The target is a TIGR04452 family lipoprotein from Leptospira.

Target sequence: MKHKIKIILFTIFINYCSITGYEGEKGSEVKKSLSELLISLALADNNTESNLIIVNIFLNRIEDKTYYREDPVADCKKRISYLFLRILDSNFTFQINCNLKAKGYFN

Starting antibody Fv, numbered sequentially along each chain: VH: QVQLVQSGAEVKKPGASVKVSCKAFGYNFYVGLMHWVRQAPGQGLEWVGWIVPNVALTRYAQKFQGRVTMTRDTSISTAYMELSRLRSDDTAVYYCARQEGGYQSIVLAYWGQGTMVTVSS VL: DIQMTQSPSSVSASVGDRVTIACQASQSISSYLNWYQQRPGKAPQLLIYKASTLQSGVPSRFSGSGSGTDFTLTINSLQPEDFATYYCQQNSNFPLTFGGGTKLEIK

Structure prediction before any mutation:
């Protein structure tokens, strides 16, 4: 009886870890996809060099080996696209404010 | 090497629509802009607009607002320009051109071969 | 929109001549000006960008100068292959605009 209880608890723990483990986007892949978007949008604007400096600063805050929650990444891409449309013809440097959520081994 | 290959010549009647394609080779289609430029026979170059293929963000010259739609299919690295309610003065060669450079040096460095669109009654 | 005015609309010259083509912007475009060569039946090809920088593979007989509103393309020692139409194009602001073209005819 006690031995079977330990096996059940261990099985539940293993399944919980598998379900809630490294699910998400790896930081290197997040950085790649955001880089493709942000570089393209920066090239559409006259302030390309200033915007690329800001892009580089933002991308360097993303850790390559960390996993990020998918919904905040998707939201970040939408917010960047919308914000850029509103300031596309302006001659000022824009800020990238995305709340990316790192995902650990356990949720 | 960057290469842009356009669809073949089209003959259309007034009031119809045309959709020209531009397949890109030799670079990451998710990065950068694609421009469309036209040239009427014996005339100069006229910018139609651009698309950002990553997100399908577009900007059109005011003259074409409401008649032009630029789209893309990223799975086949292809950009499209559709022009509706065609008139005889839309007869032109339509070029796609890839933007190179950014801040202080936006250039149309790579051009497709052009697509002749003839609008005749 | 920024209007670009090219002059002359056409020019006839002999092999070996020096040819100068002018381009004027309706407002300052700093140095954000490109020159294209278009041979009959072909797509335009970039010659010069940022007013004075030659594209790779362009012969040194081509040069560009100017800033602000007034720009010049110069062809030294004209060659038979230089028979073409030349366009200036501003990239200071969208929409991108082209000059009306200068047709160079070889005598």

All structures and binding outcomes here are predicted by a model, not measured.

## Step 1: VH 30 and 101

Q: VH Tyr30 rests against target Glu36, and its backbone hydrogen-bonds to target Ser40, while VH Gly101 grazes target Leu43. What happens if we swap Tyr30 to Pro and Gly101 to Ala?

A: The variant ranks higher and becomes the working design. The pose shifts: Pro30 only brushes Ser40, Ala101 sits against Leu43, and VH Val52 meets target Phe84. The added methyl may help, but neither swap can take sole credit.

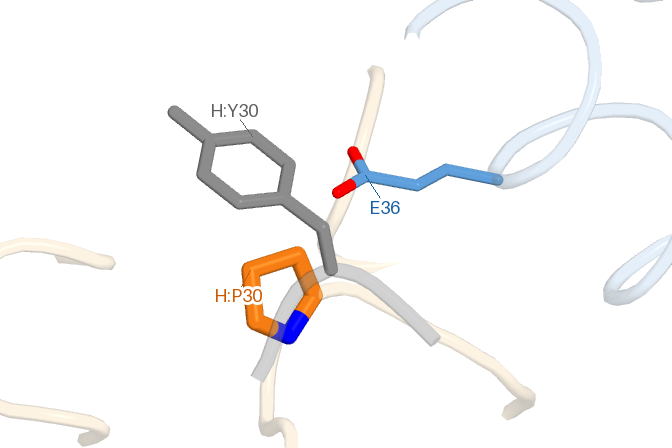
VH Tyr30 to Pro beside target Glu36, with the old side chain gray, the new one orange and the target blue. Each close-up shows one of several predicted models, with close polar atoms joined by dashes; the text goes by what most predictions agree on, which may be fewer bonds.

## Step 2: VL 94

Q: VL Phe94 lies against target Ile87 and Leu88. What does adding a hydroxyl, Phe94 to Tyr, do?

A: The ranking is about the same, so Phe stays. Tyr keeps both contacts and hydrogen-bonds to the backbone of target Ala44, a gain perhaps offset by VH Gln104 losing its bond to target Glu49.

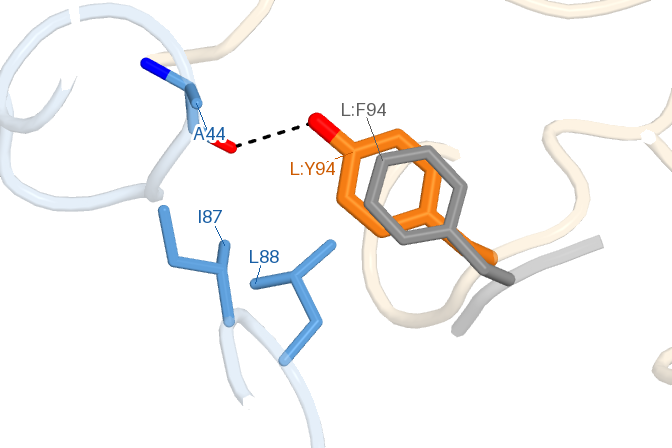
VL Phe94 to Tyr with target Ala44, Ile87 and Leu88.

## Step 3: VL 93

Q: VL Asn93 hardly reaches target Leu88. Does Asn93 to Ser matter?

A: It is predicted to bind better and is carried forward. Ser touches Leu88 just as lightly, so the contacts do not explain the gain.

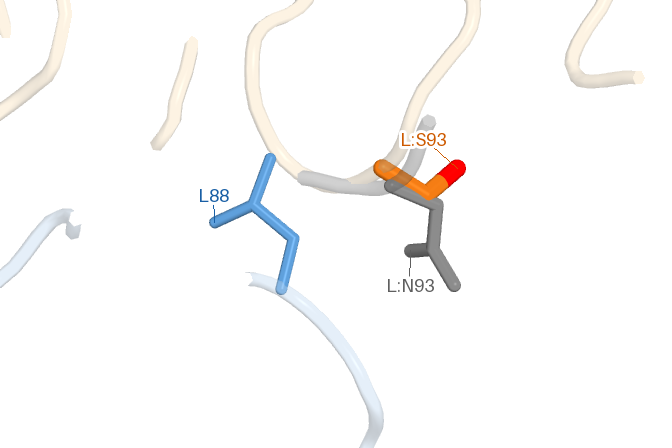
VL Asn93 to Ser near target Leu88.

## Step 4: VH 101

Q: VH Ala101 now makes only light contact with target Leu43. What if we return Ala101 to Gly?

A: This scores far below the working design, so Ala stays. The model cannot place the antibody reliably. The methyl may restrain CDR-H3, which glycine would leave more flexible.

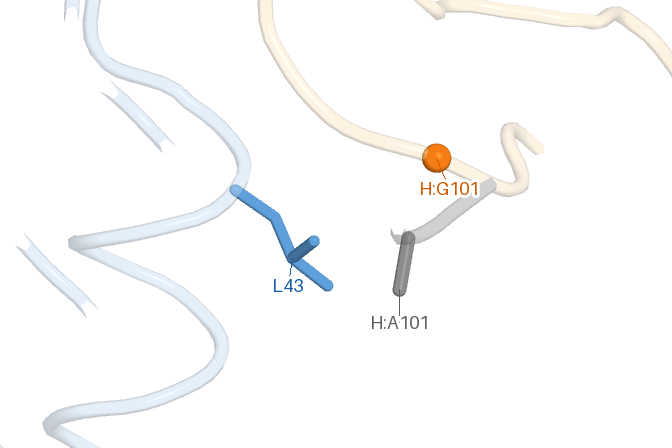
VH Ala101 to Gly near target Leu43.

## Step 5: VH 99

Q: VH Gln99 hydrogen-bonds to the backbone of target Leu43. How does Gln99 to Trp fare?

A: It ranks far lower and is dropped. No dependable pose emerges, perhaps because the base of CDR-H3 cannot accommodate a bulky, largely nonpolar ring.

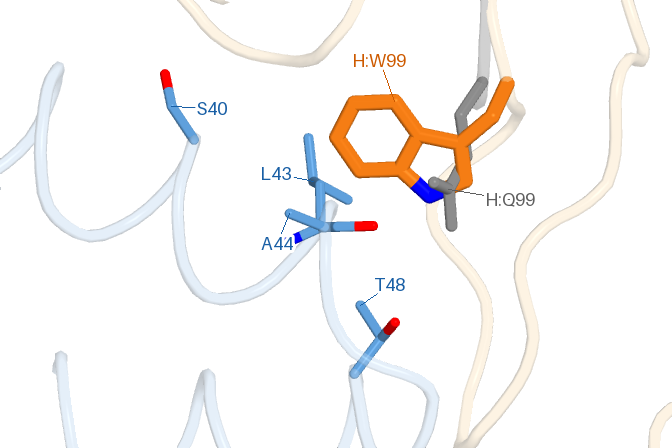
VH Gln99 to Trp, laid onto the earlier pose, with target Ser40, Leu43, Ala44 and Thr48.

## Step 6: VH 52 and VL 94

Q: VH Val52 contacts target Phe84, and VL Phe94 contacts target Ile87 and Leu88. What comes of Val52 to Ile with Phe94 to Tyr?

A: The pair is inferior by the score, and neither is kept. Ile52 touches Phe84 and now target Ser40. Tyr94 bonds to the backbone of target Ala44 but leaves Ile87 and Leu88, while VH Ile106 and VL Asn91 lose hydrogen bonds to target Asn46. Since Tyr alone is neutral in step 2, the larger Ile may be nudging the interface apart.

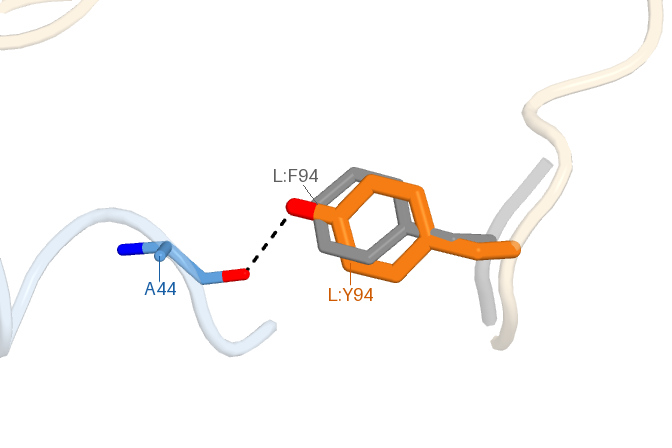
VL Phe94 to Tyr near target Ala44, with the old binder laid onto the new pose.

## Step 7: VH 30

Q: VH Pro30 skims target Glu36 and Ser40. What follows from returning Pro30 to Tyr?

A: The variant scores above the working design and replaces it. Tyr30 regains its packing against Glu36 and its backbone bond to Ser40, and VH Asn54 meets target Leu37. This suggests that Ala101 supplies the gain in step 1, despite the proline.

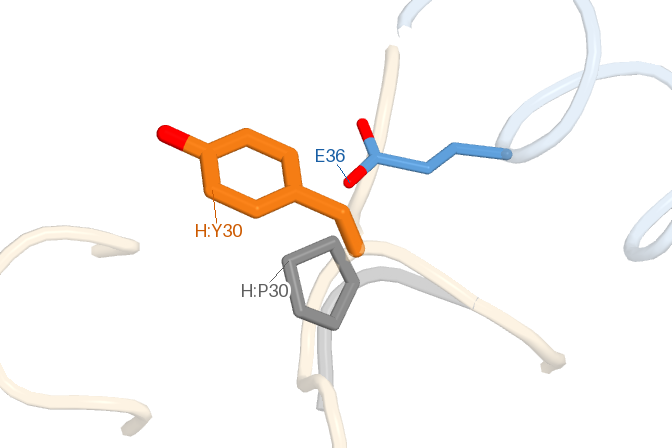
VH Pro30 to Tyr beside target Glu36.

## Step 8: VH 55 and VL 32

Q: VH Val55 leans on target Leu37, and VL Tyr32 on target Asn46. What about Val55 to Ala with Tyr32 to Asn?

A: This variant is predicted to bind worse and is set aside. Ala55 scarcely reaches target Leu37 and Ser81, while Asn32 hydrogen-bonds to Asn46. The new bond apparently fails to repay the lost packing, though either swap could be responsible.

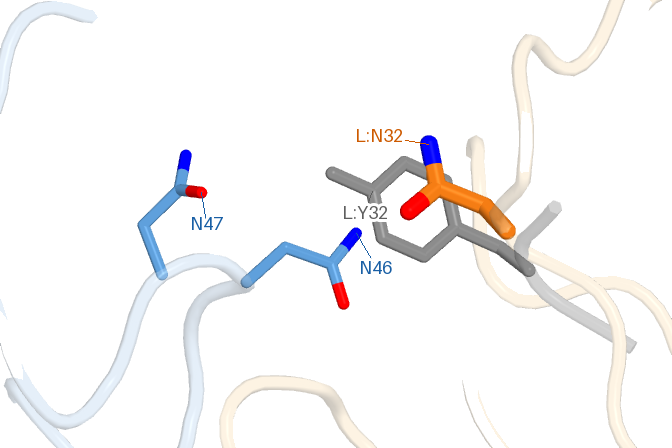
VL Tyr32 to Asn with target Asn46 and Asn47.

## Step 9: VH 30 and VL 32

Q: VH Tyr30 engages target Glu36 and Ser40, and VL Tyr32 covers target Asn46. Where do Tyr30 to Pro and Tyr32 to Ala land together?

A: They score far below the working design, and both tyrosines stay. The replacements make only glancing contacts, and hydrogen bonds from VH Asn28 to Glu36 and VL Asn91 to Asn46 disappear. Removing both rings probably loosens two patches at once.

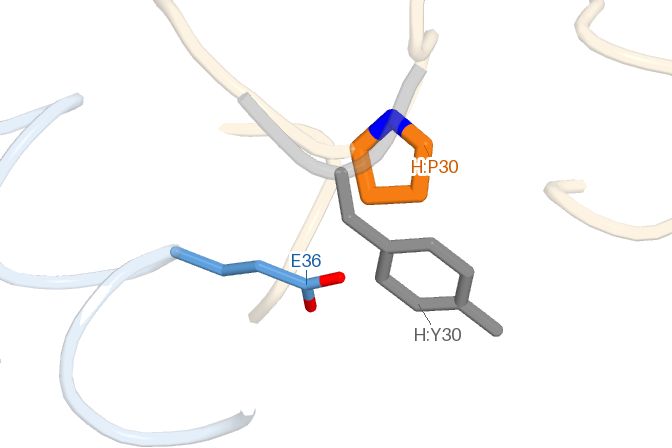
VH Tyr30 to Pro beside target Glu36.

## Step 10: VH 31

Q: VH Val31 nestles against target Glu36 and Ile39. How does a longer chain, Val31 to Met, compare?

A: It ranks lower, so Val remains. Met touches the same residues, leaving the drop unexplained by contacts; a flexible chain may cost more to hold in place.

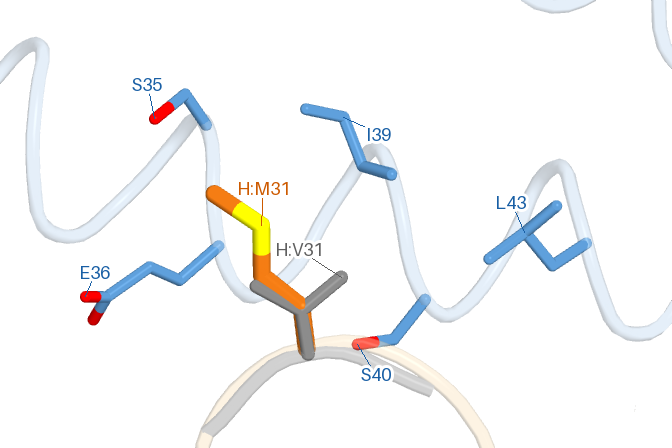
VH Val31 to Met with target Ser35, Glu36, Ile39, Ser40 and Leu43.

## Step 11: VH 31 and VL 93

Q: With VH Val31 against target Glu36 and Ile39, and VL Ser93 grazing target Leu88, what do Val31 to Leu and Ser93 to Ile bring?

A: The result is far inferior by the score and is discarded. Both positions keep their contacts, but VH Asn28 and Tyr30 lose their hold on Glu36. Leu may crowd its CDR-H1 neighbors, although Ile93 could also contribute.

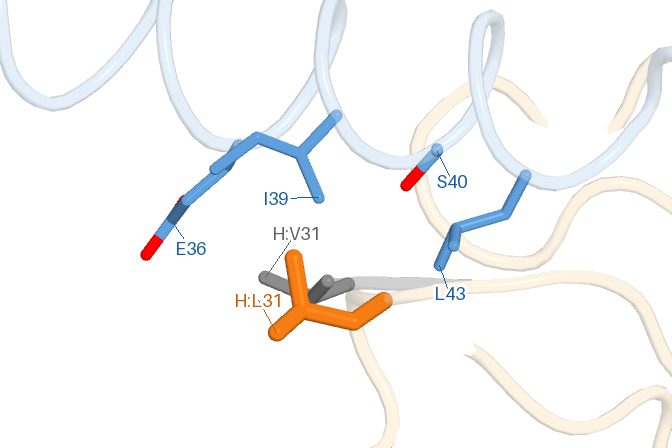
VH Val31 to Leu with target Glu36, Ile39, Ser40 and Leu43.

## Step 12: VH 30 and 99

Q: VH Tyr30 meets target Glu36 and Ser40, and VH Gln99 bonds to the backbone of target Leu43. What if we swap Tyr30 to Phe and Gln99 to Leu?

A: The pair is predicted to bind far worse and is not kept. There is no trustworthy pose to inspect. Both swaps remove polar groups, which may matter, but their effects cannot be separated.

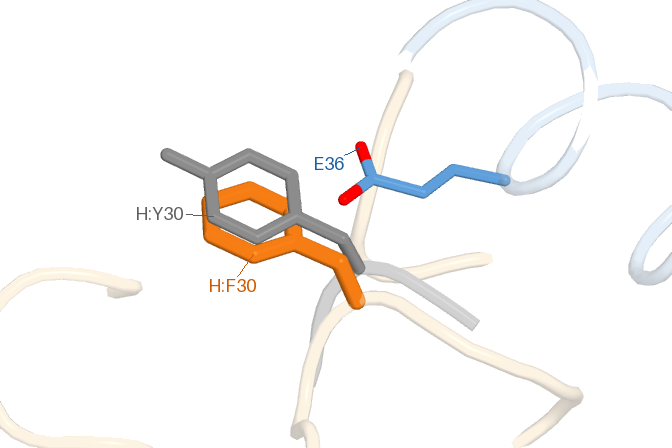
VH Tyr30 to Phe beside target Glu36.

## Step 13: VH 33

Q: VH Leu33 sits among target Ser40, Ala44 and Phe84. How does Leu33 to His perform?

A: It ranks far lower, and Leu stays. His bonds to the Ser40 backbone and contacts target Ser40, Leu43 and Ala44. However, it and VH Trp50 no longer pack against Phe84, and VH Gly32 loses its bond to Ser40. A polar ring seems to unsettle this largely hydrophobic patch.

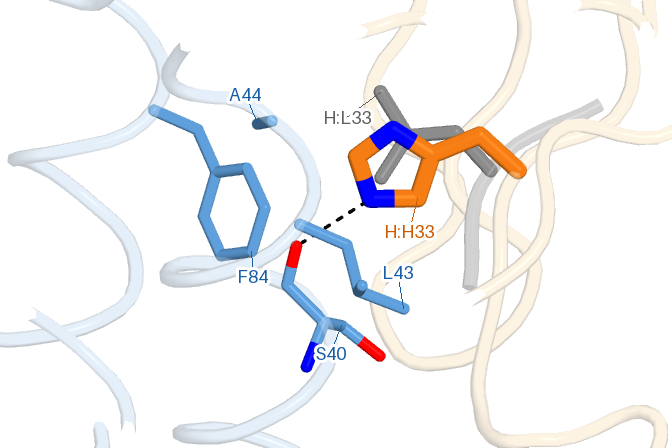
VH Leu33 to His with target Ser40, Leu43, Ala44 and Phe84.

## Step 14: VL 32

Q: VL Tyr32 lies over target Asn46. What is the effect of Tyr32 to Thr?

A: Thr scores below Tyr, which is retained. The Asn46 contact persists, so the cause is unclear; the broad ring may simply cover it more fully.

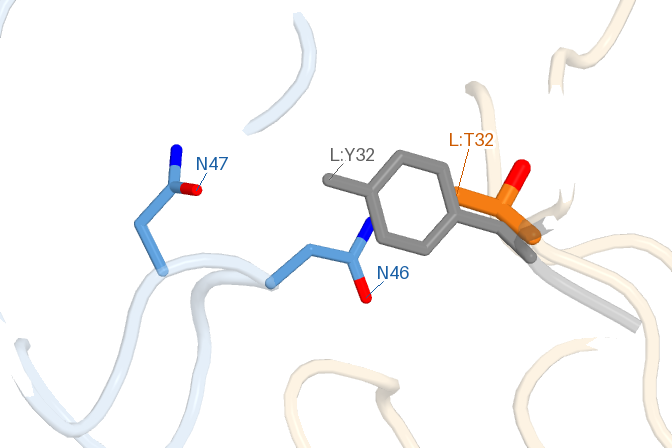
VL Tyr32 to Thr with target Asn46 and Asn47.

## Step 15: VH 99 and VL 94

Q: VH Gln99 bonds to the backbone of target Leu43, and VL Phe94 rests on target Ile87 and Leu88. What results from Gln99 to Asn with Phe94 to Tyr?

A: The pair is superior by the score and enters the working design. Asn99 only brushes Leu43, so Gln's bond is evidently dispensable, and VH Leu33 now packs there. Tyr94 keeps the ring's contacts and bonds to the backbone of target Ala44. The shorter polar side chain may let Tyr settle better, but Asn is never tested alone.

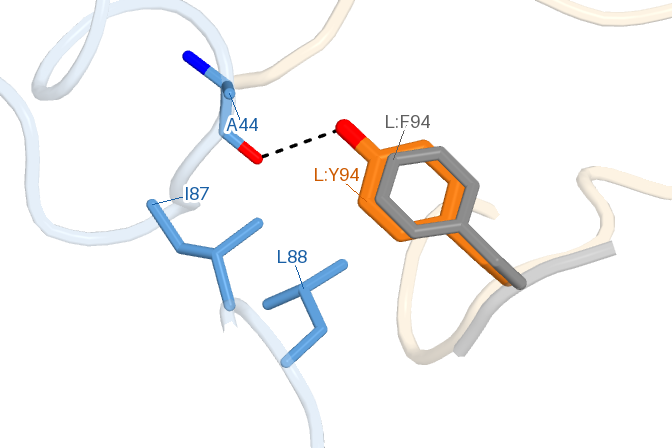
VL Phe94 to Tyr with target Ala44, Ile87 and Leu88.

## Step 16: VH 32

Q: The backbone of VH Gly32 hydrogen-bonds to target Ser40. What does Gly32 to Leu do?

A: It is predicted to bind far worse, so Gly remains. Leu32 takes over VH Leu33's contact with target Leu43. Backbone bonds from VH 30 and 32 to Ser40 give way to one from VH Val31, and VH Asn28 releases target Glu36. The added side chain likely pushes the loop out of position.

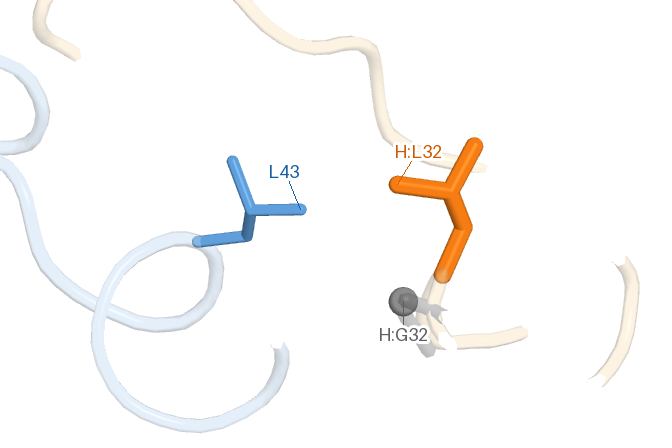
VH Gly32 to Leu near target Leu43, with the old binder laid onto the new pose.

## What the target wants

The best design, from step 15, ranks far higher than the start. It carries VH Gln99 to Asn, VH Gly101 to Ala, VL Asn93 to Ser and VL Phe94 to Tyr.

Its sequence: VH: QVQLVQSGAEVKKPGASVKVSCKAFGYNFYVGLMHWVRQAPGQGLEWVGWIVPNVALTRYAQKFQGRVTMTRDTSISTAYMELSRLRSDDTAVYYCARNEAGYQSIVLAYWGQGTMVTVSS VL: DIQMTQSPSSVSASVGDRVTIACQASQSISSYLNWYQQRPGKAPQLLIYKASTLQSGVPSRFSGSGSGTDFTLTINSLQPEDFATYYCQQNSSYPLTFGGGTKLEIK

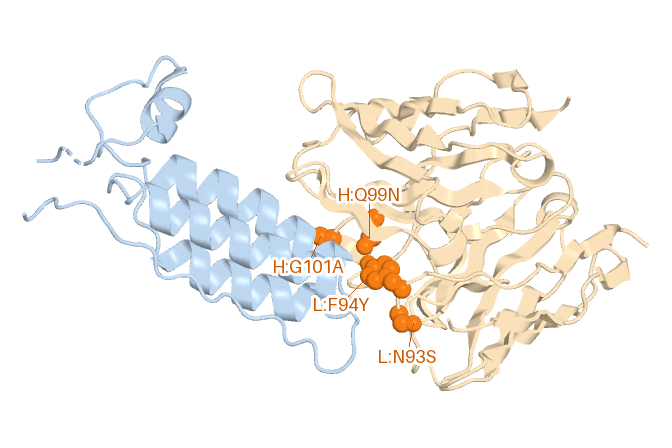
The final complex, with the target pale blue, the binder pale orange and side chains that differ from the start as orange spheres.

The predictions favor a CDR-H1 fitted closely to the target helix from Glu36 to Ala44: hydrogen-bonding Asn at VH 28, Tyr at 30, compact Val at 31, Gly at 32 and hydrophobic Leu at 33. Nearby, VH Trp50, Val52 and Leu57 cover target Phe84, VH Val55 meets target Leu37, and VH Arg59 forms a salt bridge with target Asp89. In CDR-H3, the preference is for a modest polar side chain at VH 99 and Ala over Gly at 101.

On the target's loops, the predictions favor aromatic cover. VL Tyr32 lies on target Asn46, which VH Ile106 and VL Asn91 hold by hydrogen bonds. VL Tyr94, favored alongside VH Asn99, links target Ala44 with Ile87 and Leu88, and a small Ser suits VL 93.

The predictions argue against extra bulk at VH 31, 32 and 99, proline at VH 30, and any new hydrogen bond bought at the expense of existing packing.